# Nanobody edits against a UPF0033 domain protein

The starting design is a 124-residue nanobody (VHH) with no reliably modelled position on its target, a UPF0033 domain-containing protein from Gammaproteobacteria. Every structure and outcome here is computed, and none is measured in a lab.

Target sequence: MQELNFMGMKCPKPLYELQKFLKNNSQCSTFKVFCDDKNAIGDFKSFEDFGVIKINSTNKKDNVIIFEITRAQQNV

Starting design: EVQLVESGGGLVQPGGSLRLSCAASGRIDGFSSFGWYRQAPGKGRELVAGISDDNTNGGYADSVKGRFTISRDNAKNTLYLQMNSLRPEDTAVYYCAFLVIYITWNIFFKHYYWGQGTLVTVSS

A model of the two together, with the target as the first chain:
């Protein structure tokens, strides 16, 4: 499972980098994201609200927030 | 500044079809995600369908899968929602929305743009 290290980023930079990753890595369907800005929870929920991703889990360990994310499928 | 204008709503019988359009004006540099939301009277706003700006990511609410199709015409800056097999419970005001993420002066910004809404009524 691919892992994205967004530690040290302040929102909304993690959201920008996530969108960039999704655009450049269309084959990767499920991945983990590591953040230390708690505002990323709300930002990533924005992508889930728009149907871009599904957040499978959100776990906190110490100062690290770990998201497991599946990209939503779309054919156009 | 981005302005969104929805059109295509109206009254339709159950089983019918409508196509909603959302015309965007203005210029945005950055990454965008596009969505259709709806709000029935007395209820909260819910996502209907979403799509990324490169069409590689998106999805539908379970209640509309197989009946609704989101699409974009990049040349016209227009977002569409084709609604087939309409049911009375699809009655709502439908809103288009853009979520834009951009950078300027090394600062990242997130902004939502919303249209005014277009009413869809599904009734005998």
């Amino acid at each position: 499972m691919q892992e994205l290290n967004f530690m040290g980023m302040k929102c909304p930079k993690p959201l920008y980098e996530l969108q960039k990753f999704l655009k450049n890595n269309s084959q990767c369907s499920t991945f983990k994201v590591f953040c230390d800005d708690k505002n990323a929870i709300g930002d990533f929920k924005s992508f889930e609200d728009f149907g871009v991703i599904k957040i499978n889990s959100t776990n906190k360990k110490d100062n690290v927030i770990i998201f497991e994310i599946t990209r939503a499928q779309q054919n156009v | 500044e981005v302005q969104l204008v929805e059109s295509g709503g109206g009254l339709v019988q159950p089983g019918g079809s409508l196509r909603l359009s959302c015309a965007a004006s203005g210029r945005i540099d950055g990454f965008s995600s596009f969505g259709w939301y709806r709000q029935a009277p007395g209820k909260g706003r819910e996502l209907v369908a979403g799509i990324s700006d490169d069409n590689t990511n998106g999805g539908y609410a379970d209640s509309v899968k197989g009946r609704f199709t989101i699409s974009r015409d990049n040349a016209k800056n227009t977002l569409y929602l084709q609604m087939n097999s309409l049911r009375p419970e699809d009655t709502a005001v439908y809103y288009c929305a853009f979520l834009v993420i951009y950078i300027t002066w090394n600062i990242f910004f997130k902004h939502y743009y919303w249209g005014q809404g277009t009413l869809v009524t599904v009734s005998s």

Numbering runs sequentially along each chain, without an antibody scheme. Edits are always in the binder, and each mutant is compared with the reference, the best design so far.

## D54Q + I101G

D54 lies in CDR2 and I101 in CDR3, neither with known contacts. On this target, the pair is a probable impairment, so the starting design remains the reference. The mutant's placement is also uncertain, leaving no contacts to explain the result.

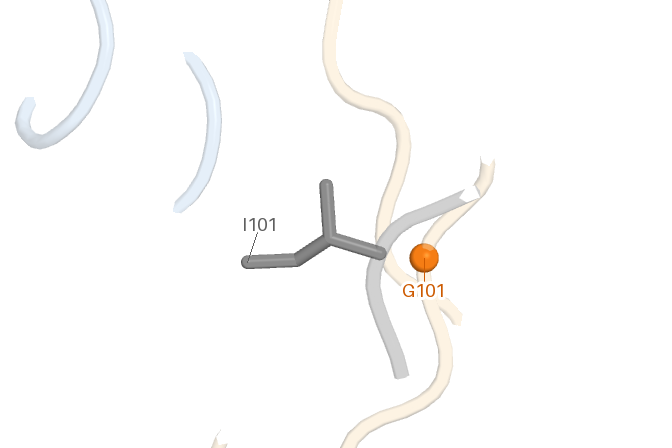
I101G with the old binder laid onto the new pose and no target residue near enough to draw; close-ups show old side chains gray, new ones orange and target residues blue. Dashes in these pictures mark polar contacts in a single prediction; the discussion ignores those that don't recur across predictions.

## S33I + G58T

S33 in CDR1 and G58 in CDR2 have no defined partners. With S33I + G58T, the binder is predicted to grip the target better, and this mutant becomes the reference.

A definite pose emerges. I33 rests against the target's helical F47 and F50 and loop residue V52, while T58 meets target Q74. Isoleucine plausibly suits that hydrophobic patch better than serine, though neither edit is tested alone.

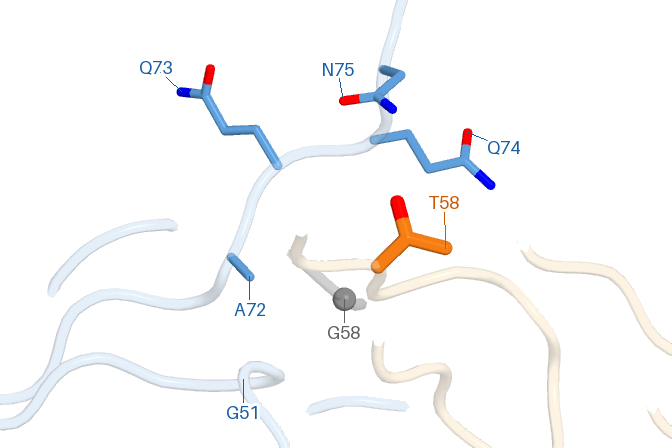
G58T with target G51, A72, Q73, Q74 and N75.

## G59D + I103F

G59 in CDR2 grazes target G51 and A72, and I103 in CDR3 leans on target Y16. This variant brings a large loss in predicted affinity and is dropped. Its pose is unresolved. Either larger side chain might crowd the interface, but their effects cannot be separated.

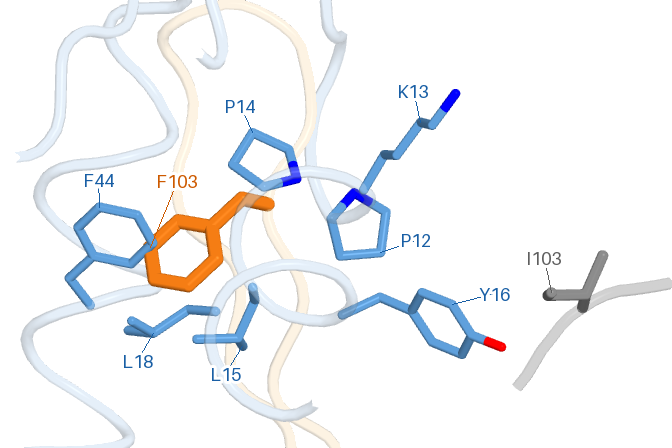
I103F laid onto the earlier design's pose, with target P12, K13, P14, L15, Y16, L18 and F44.

## I103M

This edit changes only I103, the neighbor of target Y16. Its computed effect on binding is about null, and the reference stays. Methionine only brushes Y16, while binder N57 gains contact with target V52. The two changes may offset each other.

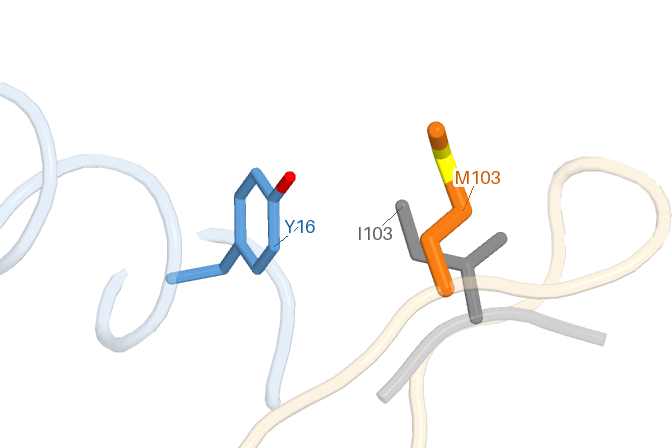
I103M with target Y16.

## I33H + F34Y

In CDR1, I33 covers target F47, F50 and V52, and F34 just reaches F50. With these edits, the binder ends up binding worse in the model, and both are discarded. No dependable pose remains. Both add polar groups near a hydrophobic patch, a plausible cost that cannot be assigned to either alone.

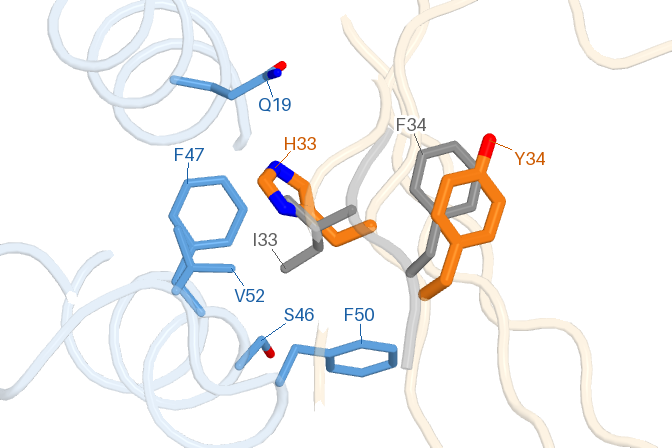
I33H + F34Y with target Q19, S46, F47, F50 and V52.

## G50N

Binder G50 in CDR2 makes faint contact with target F50 and V52. Checked in silico, G50N looks like a major downgrade and is not kept. The model can no longer place the binder with confidence. Glycine may allow a close approach that asparagine obstructs.

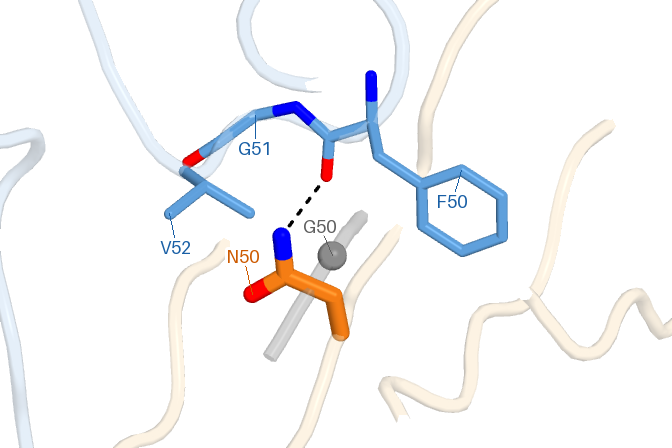
G50N with target F50, G51 and V52.

## G50D

The same glycine, skimming target F50 and V52, becomes aspartate. This is a probable severe impairment, and G50 stays. The pose is again uncertain. Since neutral and charged replacements both fare badly, lack of room is a likelier explanation than charge alone.

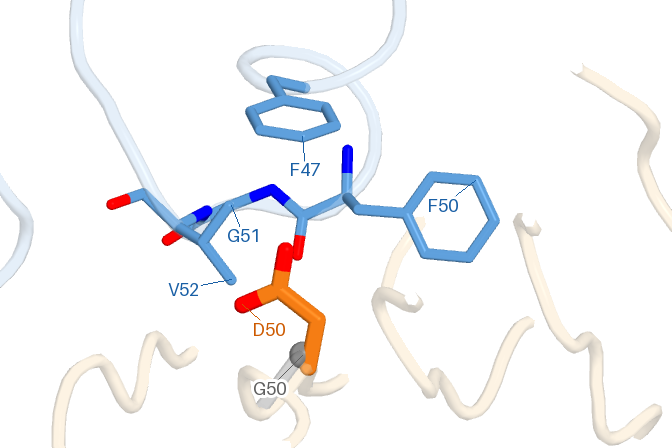
G50D laid onto the earlier design's pose, with target F47, F50, G51 and V52.

## D53H

D53 in CDR2 hydrogen-bonds to Q19 on a target helix. With D53H, the predicted grip is about the same, so the reference is unchanged. Histidine keeps only marginal contact with Q19, suggesting that the hydrogen bond contributes little.

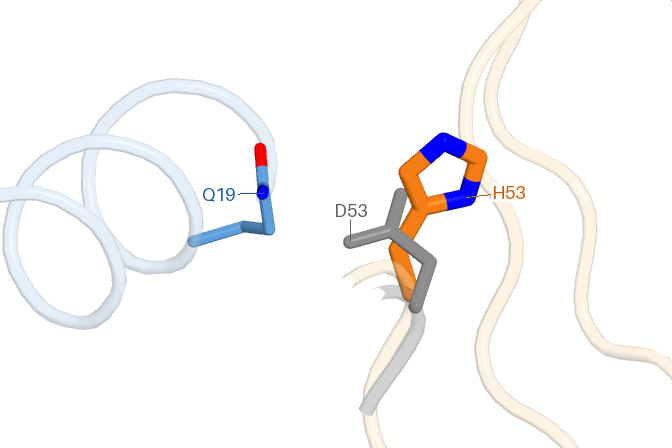
D53H with target Q19.

## D54N + F109V

D54 lies against target K23, and F109 in CDR3 grazes target P12. The variant shows rough parity in predicted affinity and is not carried forward.

N54 and V109 keep those contacts, and binder N57 gains a hydrogen bond to the backbone of target V52. Neither the charge at 54 nor the ring at 109 appears essential.

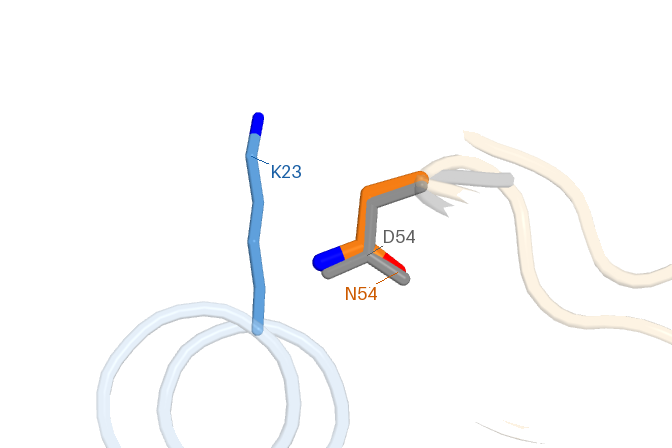
D54N with target K23.

## F31L + S52T

F31 in CDR1 sits against target Y16 and Q19, while S52 in CDR2 lightly touches target V52. The pair's computed effect on binding is favorable, making this the reference.

L31 keeps both partners and adds target K20. T52 meets V52 more fully, although binder L99 loses contact with target S46. Threonine's extra methyl group may improve packing, but the credit belongs to the pair.

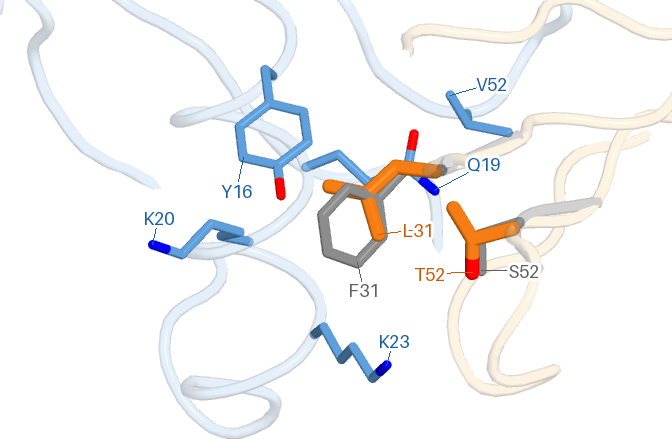
F31L + S52T with target Y16, Q19, K20, K23 and V52.

## F108L + Y112W

In CDR3, F108 contacts target P12, K13 and Y16, and Y112 contacts target F50. With these edits, the binder is expected to bind worse, so neither is retained. Both new side chains keep the same partners, and the contacts do not explain the loss.

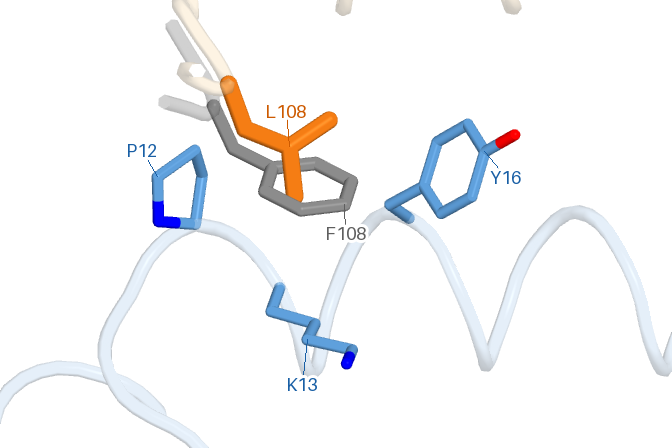
F108L with target P12, K13 and Y16.

## N57L

N57 in CDR2 rests on R71 in a target strand. In silico, N57L looks like a wash, and the reference stands. Leucine keeps R71 and also reaches target L22. This site seems to accept either polar or hydrophobic character.

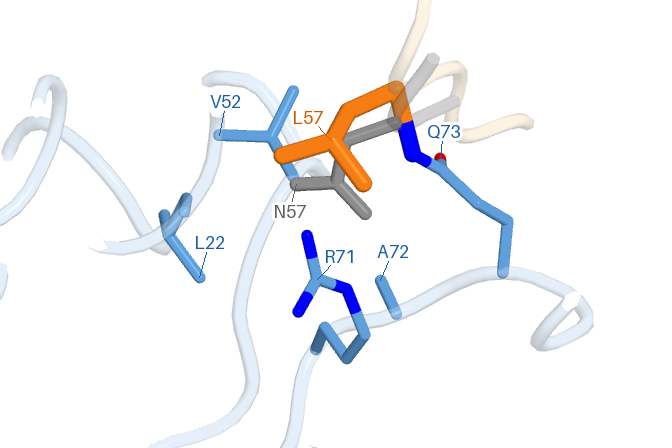
N57L with target L22, V52, R71, A72 and Q73.

## L99K

L99 in CDR3 lies against target F47 and F50. On this target, L99K is a probable improvement and becomes the reference.

K99 hydrogen-bonds to target S46 and lies along S46 and F50. Lysine may fit because its hydrocarbon stem can cover a ring while its amine reaches a polar partner.

The pose also shifts, which may contribute. Binder G50 forms a backbone-to-backbone hydrogen bond with target F50, T52 reaches target F47, and L31 trades target Q19 for L15. Binder S32 loses its backbone hydrogen bond to Q19, and D54 leaves target K23.

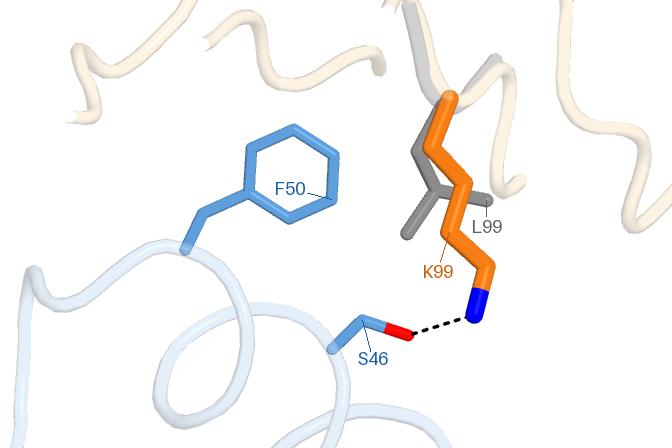
L99K with the old binder laid onto the new pose, showing target S46 and F50.

## T52V

Binder T52 now contacts target F47 and V52. With T52V, the binder is predicted to grip much worse, and threonine stays.

The valine keeps both partners and adds target Q19. In CDR3, Y102 loses target C11 and P12, while F108 gains C11 and Y112 hydrogen-bonds to target D49. Valine is shaped like threonine, so the missing hydroxyl may matter, though the contacts do not show how.

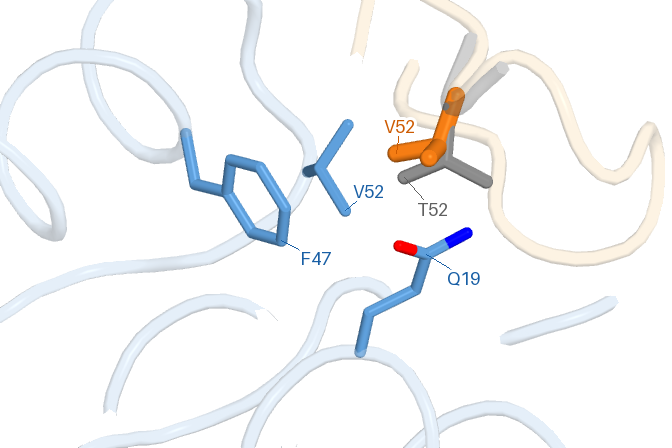
Binder T52V with target Q19, F47 and V52.

## K110R

K110 in CDR3 forms a salt bridge with D43 on a target helix. The variant shows a gain in predicted affinity and becomes the reference.

R110 keeps the bridge, hydrogen-bonds to the backbone of target N39 and lies against target G42. Arginine's broad guanidinium group likely helps by engaging several partners at once. Binder D53 loses its hydrogen bond to target Q19, consistent with that bond being dispensable.

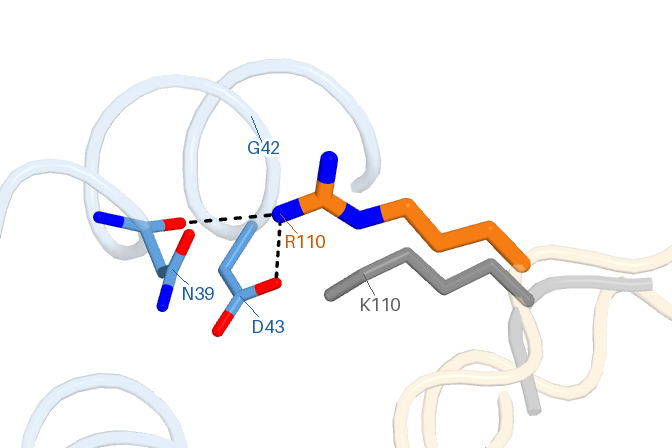
K110R with target N39, G42 and D43.

## F108I

F108 now rests against target N39. The computed effect of F108I on binding is unfavorable, and it is dropped.

I108 contacts target C11 and P12 instead. Binder I33 gains target V52, I103 gains P12, and D53 regains its bond to Q19. However, binder K99 and I101 lose packing against target S46, and I101 also leaves L15. The ring may help seat CDR3, which would fit the earlier predicted loss with F108L + Y112W.

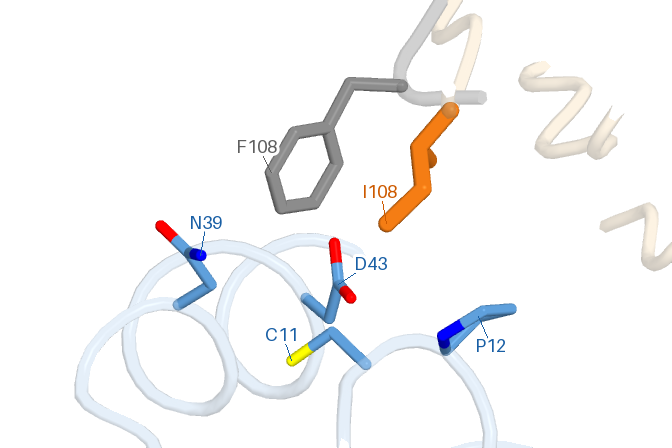
F108I with target C11, P12, N39 and D43.

## The final design

The best design carries F31L + S33I + S52T + G58T + L99K + K110R. It is predicted to bind far better than the start, with a confidently modelled interface.

Final sequence: EVQLVESGGGLVQPGGSLRLSCAASGRIDGLSIFGWYRQAPGKGRELVAGITDDNTNTGYADSVKGRFTISRDNAKNTLYLQMNSLRPEDTAVYYCAFKVIYITWNIFFRHYYWGQGTLVTVSS

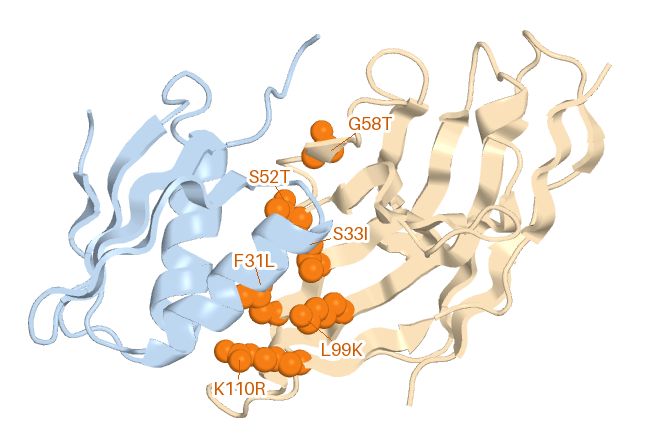
The final complex, with the target pale blue, the binder pale orange and side chains that differ from the start as orange spheres.

## What the predictions favor

The interface centers on target F47, F50 and V52. The predictions favor hydrophobic isoleucine at binder 33, threonine at 52, and glycine at 50, where the backbones meet. Binder Y37 and L47 in the framework, with A97 and Y112 in CDR3, also surround target F50.

Further along that target helix, long basic side chains are favored: K99 for target S46, and R110 for target D43 and N39. Binder Y102 also hydrogen-bonds to D43, and the aromatic F108 rests on N39. Nonpolar binder L31 and I101 cover target L15, while the backbone of T58 hydrogen-bonds to target Q74.

Binder positions 53, 54, 57, 103 and 109 tolerate at least one replacement in the earlier pose. The predictions argue most strongly against asparagine or aspartate at 50, valine at 52, and G59D + I103F. They also disfavor replacing the ring at 108 with an aliphatic side chain, and adding polar groups at 33 and 34 together.